A minibinder against an Acidobacteriota restriction endonuclease domain

The binder covers the edge of a β-sheet, the adjoining sheet face and parts of the flanking helices on a restriction endonuclease domain-containing protein from Acidobacteriota. Every structure and binding outcome here comes from computation rather than experiment.

Target sequence: MKKFEEVLALYRRHGWQLARVLMSEESRGGLPQSVGVGADLFGDVPVNESVVDAMWFRREAQEGREAWELRLVGDPPFALLEVFEPDEAEEDREDVRREMEARLRERAAPPA

Starting binder, 70 residues: RNFIEFPDVDPELSFLIFDFADAIDSYPKDDPQFRKAEKAFLKFKKNPSDKAIQKELKKELEEFKESKKQ

Co-folded model of the target and the binder:
Amino acid sequence: MKKFEEVLALYRRHGWQLARVLMSEESRGGLPQSVGVGADLFGDVPVNESVVDAMWFRREAQEGREAWELRLVGDPPFALLEVFEPDEAEEDREDVRREMEARLRERAAPPA
Amino acid sequence: RNFIEFPDVDPELSFLIFDFADAIDSYPKDDPQFRKAEKAFLKFKKNPSDKAIQKELKKELEEFKESKKQ
């Protein structure tokens, strides 16, 4: 939880808004199951179970574009950035975001 | 898709890269300081996890940003 808090504070200082949280079962291990995970820290932001700890941030970009950054919570640092044009359909944007999550998971995969 | 990967890149560098890339078309292409930053960025794209290239890029982006405070 403290690493999530540090990443959140740093991104917010630079104008990024938290959009989604990916949280491993290990990171959730200290929280009561009947209580919403990170309610005080994450507010109403969706928290989804994942094999990795990561946070999605979004920010306005120039000319009506919207930037989304997926940041690994942990070491070594890793992130992915995509900037969407204003006329891209949400379904297409979501397909790209799923691709980015798959790439993040690939980075965490065991060696071949 | 053409999303940018930031292997071994701390948030501070990724913020500098985003600011540069977001505004890249608004800069004069014949500005020597811009050309230095652009060259460093192109090197980064080819070898994003190289620590020496990251250090050079951070320096060039910081200098470029400072040069625009004029």

The binder's strand pairs with the target's sheet, Ile4 to target Leu81 and Phe6 to target Ala79. A loop follows, then the first helix, which lays Pro11, Phe15 and Phe18 across a largely hydrophobic target patch. Each round modifies the best binder so far, the parent.

Introducing p.Glu5Leu and p.Val9Asn greatly decreases predicted affinity. On the strand, Leu5 gives up a salt bridge to target Arg103 and lies against target Phe78 and Leu80. In the loop, Asn9 loses the backbone hydrogen bond to target Arg71, while binder Ser14 lets go of target Glu69. The loop may have shifted, but neither change is isolated.

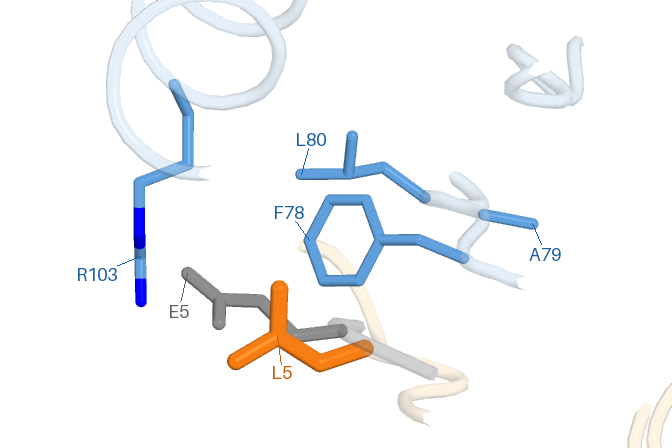
The p.Glu5Leu site by target Phe78, Leu80 and Arg103, with the old side chain gray, the new orange and target residues blue. Only one of the repeated predictions is pictured each time, with dashes for its possible hydrogen bonds; the text follows the consensus of the predictions, so the two can differ.

With p.Phe6Leu and p.Pro11Gly, computed affinity falls steeply. Leu6 keeps the backbone pairing but no longer reaches target Leu81. Gly11 hardly meets the surface that proline covered, target Leu10, Tyr11 and Arg71. Both remove hydrophobic bulk, and glycine probably loosens the start of the helix.

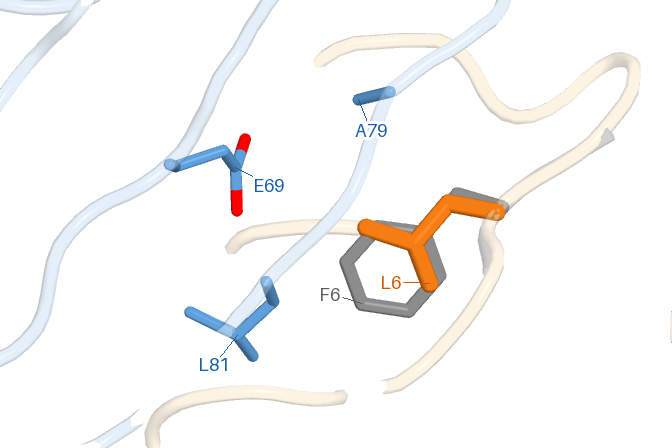
The p.Phe6Leu site with target Glu69, Ala79 and Leu81.

Swapped into the parent, p.Phe6Asn, p.Asp8Glu, p.Phe18Val and p.Asp22Gln severely impair modeled binding. Asn6 retains only its backbone pairing, and Glu8 loses its bonds to target Pro77 and Arg107. On the helix, Val18 no longer reaches target Trp16, Arg59 or Ala61, and Gln22 lacks the aspartate's polar bonds to target Gln62 and Arg65. Losing the aromatic rings is a plausible cost.

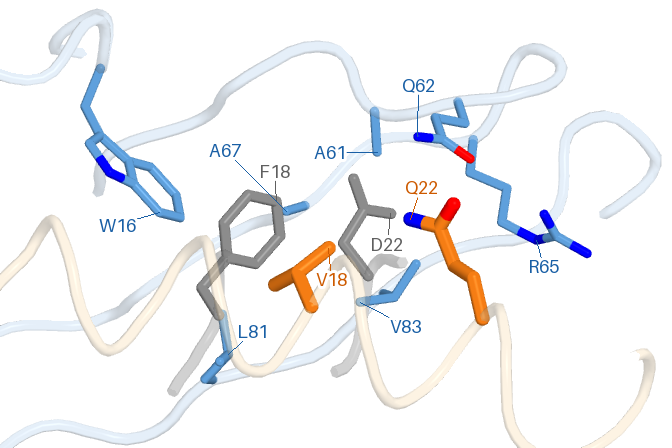
The p.Phe18Val and p.Asp22Gln sites with target Trp16, Ala61, Gln62 and Arg65.

When p.Phe6Val, p.Asp8Phe, p.Ser14Tyr and p.Ala23Glu are modeled, the complex is strongly destabilized. Val6 falls short of target Leu81, Phe8 trades its polar bonds for contact with target Pro77 and Phe78, and Tyr14 bonds to target Glu69 but not Arg71. Glu23 rests on target Gln62. The added packing apparently cannot offset the losses.

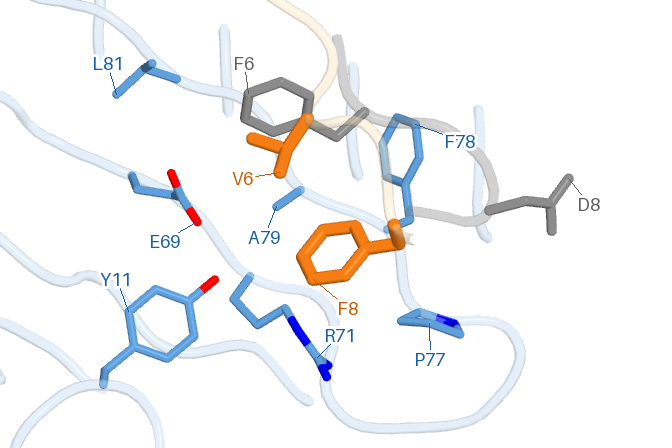
The p.Phe6Val and p.Asp8Phe sites with target Pro77, Phe78, Ala79 and Leu81.

The variant with p.Glu5Phe and p.Pro11Glu is predicted to associate far less readily than the parent. Phe5 still touches target Leu80 and Arg103, without the salt bridge. Glu11 keeps proline's neighbors, so contacts explain little, though a charge beside target Leu10 may be unwelcome.

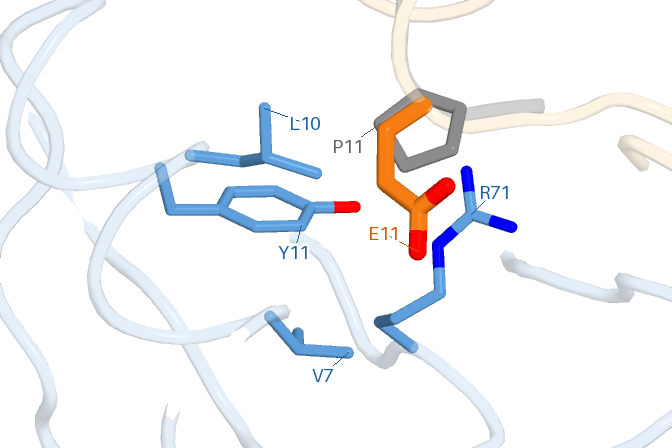
The p.Pro11Glu site with target Leu10, Tyr11 and Arg71.

Under p.Phe6Arg, p.Asp8Glu, p.Asp10Ala and p.Phe15Tyr, predicted affinity drops sharply. No reliable pose emerges, so new contacts cannot be read. Arginine would put a charge against target Ala79 and Leu81, and tyrosine adds a hydroxyl to the ring lying among target Leu10, Tyr11, His14 and Trp16. Either could hurt.

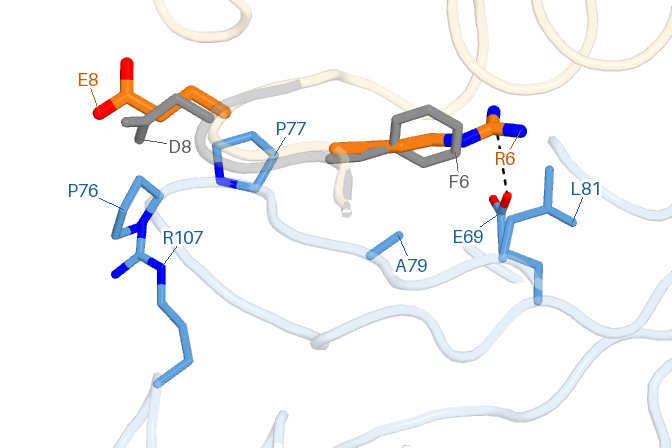
The p.Phe6Arg and p.Asp8Glu sites with target Pro77, Ala79, Leu81 and Arg107.

Introducing p.Arg1His and p.Pro11Trp lowers computed affinity substantially. At the N-terminus, His1 replaces salt bridges to target Glu82 and Glu88 with hydrogen bonds. Trp11 reaches target Val7 but leaves Tyr11, and the bonds from binder Val9 to target Arg71 and binder Ser14 to target Glu69 vanish. The large ring may be displacing its neighbors.

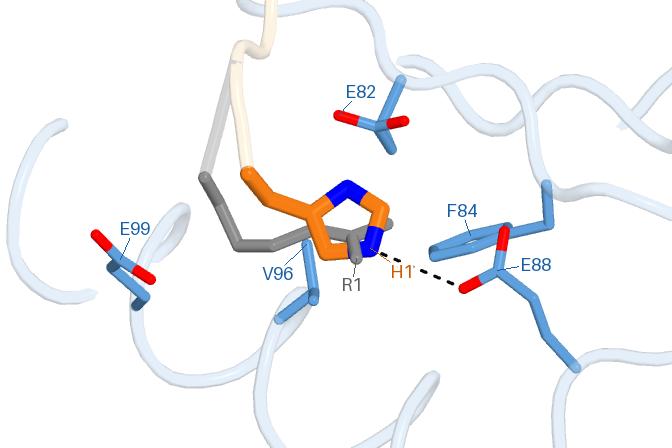
The p.Arg1His site with target Glu82, Glu88 and Val96.

With p.Pro7Asp and p.Ser26Thr, predicted affinity holds roughly steady, and the parent stays. Asp7 remains on target Phe78 and adds a salt bridge to target Arg107, while Thr26 only grazes target Gln62. Binder Val9 and Ser14 each lose a hydrogen bond, perhaps canceling the gain.

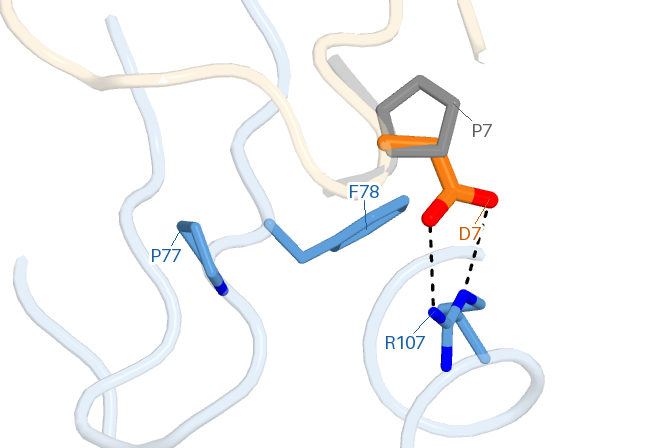
The p.Pro7Asp site with target Pro77, Phe78 and Arg107.

Placed in the parent, p.Phe3Pro, p.Asp10Ile, p.Asp22Asn and p.Ser26Thr boost modeled binding, and this becomes the new parent. Ile10 settles on target Pro77, which aspartate scarcely touched. Asn22 keeps the hydrogen bond to the target's Gln62 backbone but releases Arg65, and Thr26 makes no lasting contact. Surprisingly, Pro3 abandons phenylalanine's broad packing around target Leu80, Met100 and Arg103. Isoleucine's nonpolar contact may help, or proline may order the approach to the strand, but the credit cannot be divided.

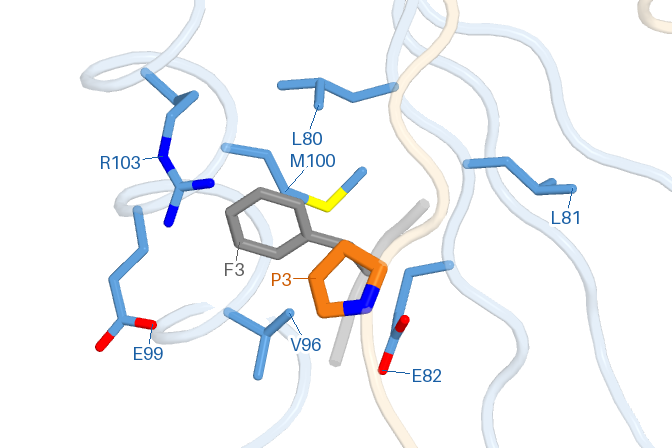
The p.Phe3Pro site with target Leu80, Glu82, Met100 and Arg103.

When p.Phe6Tyr, p.Ile10Tyr, p.Pro11Gln and p.Asn22Ser are modeled, the complex is badly destabilized. There is no dependable pose to inspect. Polar groups arrive where Phe6, Ile10 and Pro11 made mainly nonpolar contacts, which may be the trouble.

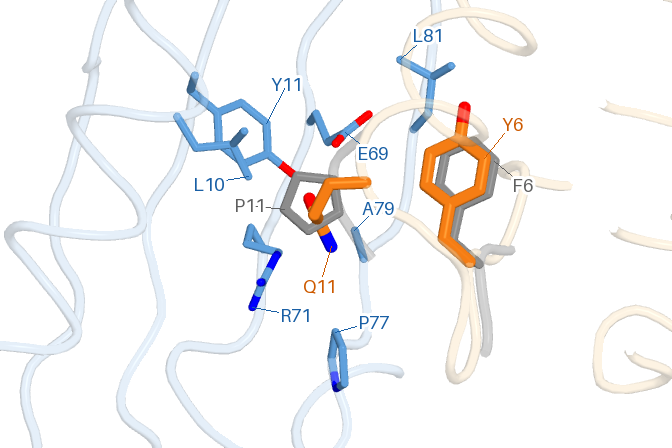
The p.Phe6Tyr and p.Pro11Gln sites with target Leu10, Tyr11, Ala79 and Leu81.

The p.Pro11Met and p.Asp19Glu variant is expected to associate much less readily than the parent. Met11 keeps proline's partners and adds target Val7, and Glu19 forms a salt bridge to target Arg59, which aspartate only brushed in this parent. Yet binder Ile10 leaves target Pro77 and binder Ser14 loses target Glu69. Proline's shape may matter more than extra contact.

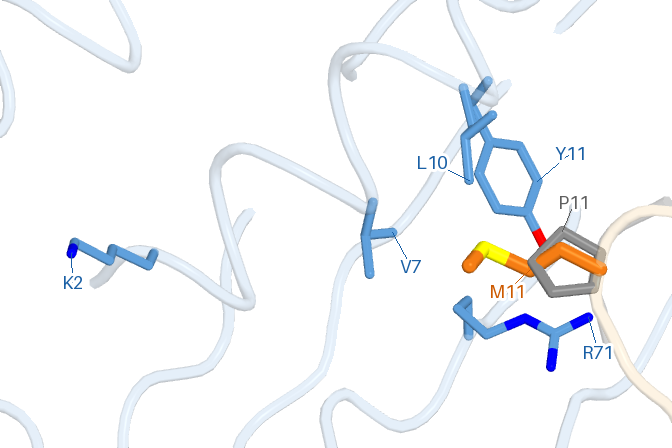
The p.Pro11Met site with target Val7, Leu10, Tyr11 and Arg71.

Under p.Ile4Phe and p.Asp8Glu, computed affinity barely moves, and neither is kept. Phe4 preserves the backbone pairing with target Leu81 but loses the side-chain packing. Glu8 keeps its backbone bond to target Pro77 and touches Pro76, dropping the Arg107 salt bridge. The main chain seems to do the important work at both positions.

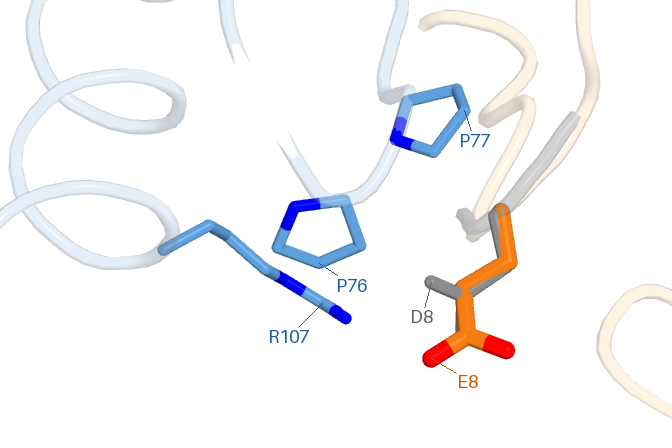
The p.Asp8Glu site with target Pro76, Pro77 and Arg107.

Introducing p.Pro3Tyr, p.Phe6Ala, p.Asp8Val and p.Ile10Arg decreases predicted affinity drastically. The binder finds no convincing placement. Alanine removes the ring that covered target Glu69, Ala79 and Leu81, a likely contributor, though the other changes may share the cost.

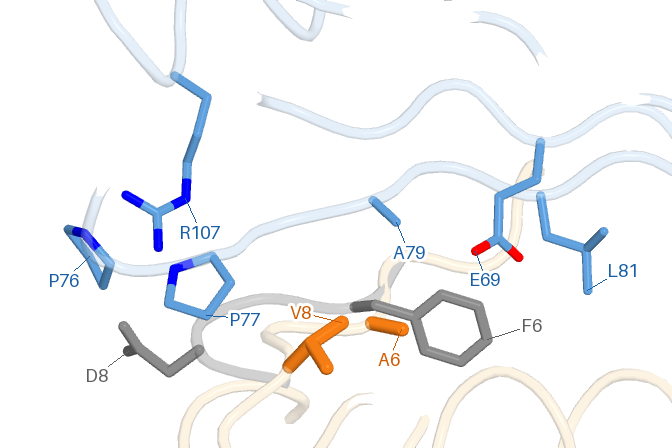
The p.Phe6Ala and p.Asp8Val sites with target Pro77, Ala79, Leu81 and Arg107.

With p.Pro7Met and p.Pro11Gln, modeled affinity falls a long way. Met7 stays on target Phe78 and reaches Arg107, but Gln11 retains only target Leu10. Binder Val9 and Ser14 lose their hydrogen bonds to the target, again suggesting that proline helps position this junction of loop and helix.

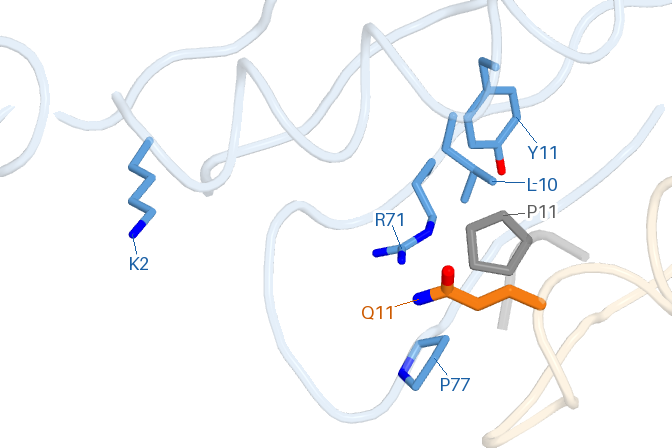
The p.Pro11Gln site with target Leu10, Tyr11 and Arg71.

Swapped into the parent, p.Arg1Ser and p.Glu5Val improve predicted binding, and both are carried forward. Ser1 hydrogen bonds to target Glu82 in place of arginine's salt bridges. Val5 gives up target Arg103 and sits against Phe78 and Leu80. Leucine made the same contacts in an unfavorable round, so either its companion change was costly or valine's β-branching suits the strand better. Serine could also contribute.

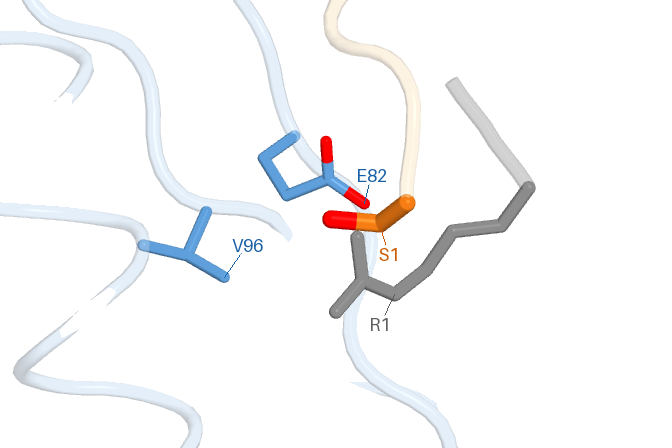
The p.Arg1Ser site with target Glu82 and Val96, the old binder laid onto the new pose.

When p.Asp19Glu and p.Lys39Ala are modeled, the complex is heavily destabilized. No trustworthy pose results. Asp19 only skimmed target Arg59, and Lys39, on the binder's second helix, had no steady target contact, so the interface does not explain this.

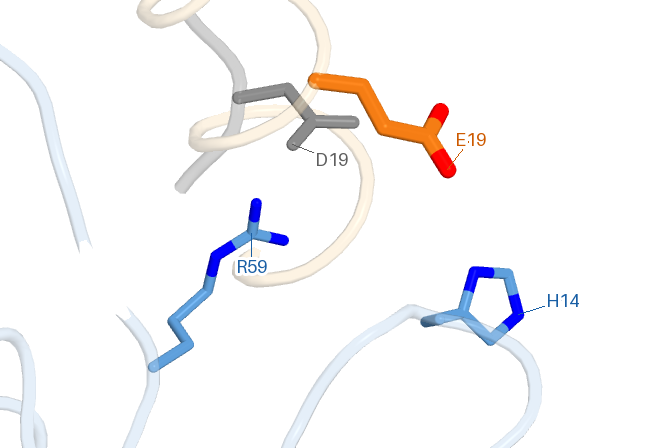
The p.Asp19Glu site with target His14 and Arg59.

The variant carrying p.Pro7Trp, p.Ile10Ser, p.Phe15His and p.Asn22Leu is predicted to associate far less readily than the parent. Its pose is too uncertain to read. Ser10 and His15 bring polarity to positions that packed against target Pro77 and Trp16, respectively, and Leu22 lacks a side-chain donor for the target's Gln62 backbone. Any of these might matter.

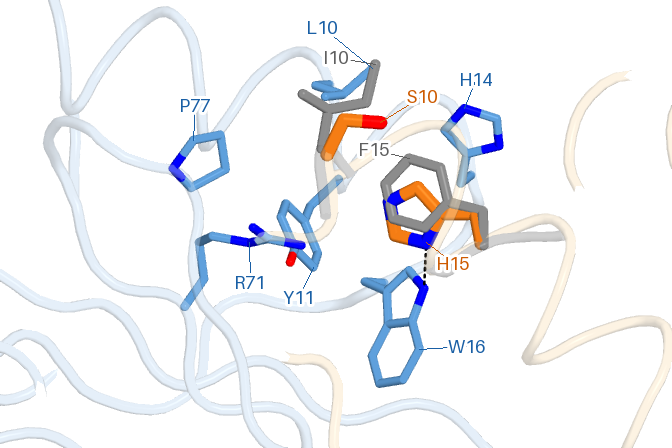
The p.Phe15His and p.Ile10Ser sites with target Leu10, Tyr11, Trp16 and Pro77.

Under p.Asp8Gly and p.Glu38Asn, predicted affinity stays about level, and the parent is retained. Gly8 keeps the backbone bond to target Pro77 without the Arg107 salt bridge, which again looks dispensable. Binder position 38 has no steady target contact before or after.

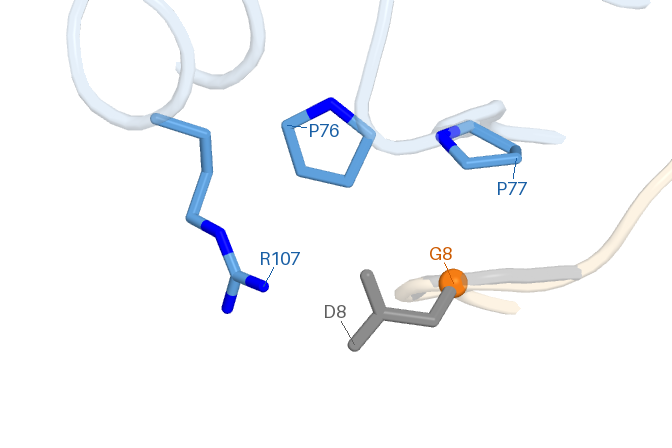
The p.Asp8Gly site with target Pro76, Pro77 and Arg107.

The best design carries p.Arg1Ser, p.Phe3Pro, p.Glu5Val, p.Asp10Ile, p.Asp22Asn and p.Ser26Thr. It is predicted to bind far better than the start, with a confidently modeled interface.

Final binder: SNPIVFPDVIPELSFLIFDFANAIDTYPKDDPQFRKAEKAFLKFKKNPSDKAIQKELKKELEEFKESKKQ

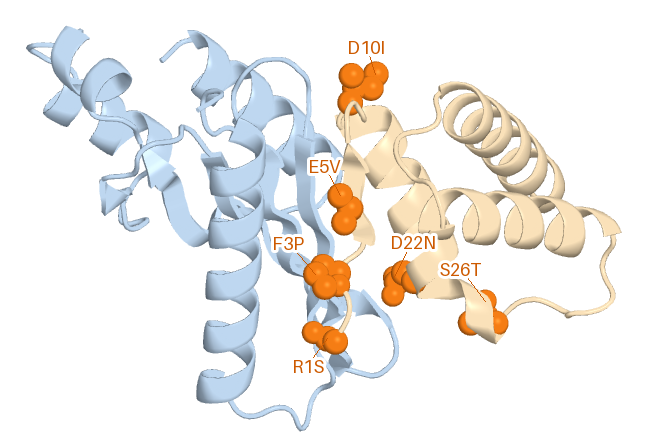
The whole final complex, target pale blue and binder pale orange, with side chains that differ from the start as orange spheres.

The predictions favor a binder that extends the target's sheet through backbone bonds from positions 4, 6 and 8 to target Leu81, Ala79 and Pro77. They favor Phe6 over target Ala79 and Leu81, Pro11 against target Leu10 and Tyr11, and Phe15 and Phe18 around target Trp16, with a small hydroxyl at position 14 bridging target Glu69 and Arg71. Every variant replacing one of these side chains fares much worse, although always with other changes present, and the evidence is fullest for Phe6 and Pro11.

Around that core, the favored combination has Ser1, Pro3, compact hydrophobic side chains at positions 5 and 10, and an amide at 22 for the target's Gln62 backbone. Positions 4, 7 and 8 tolerate some substitution, and the peripheral salt bridges appear expendable. Avoid shrinking the phenylalanines or making them polar, replacing Pro11, and lengthening Asp19 to glutamate, which appears only in designs predicted to bind much more weakly.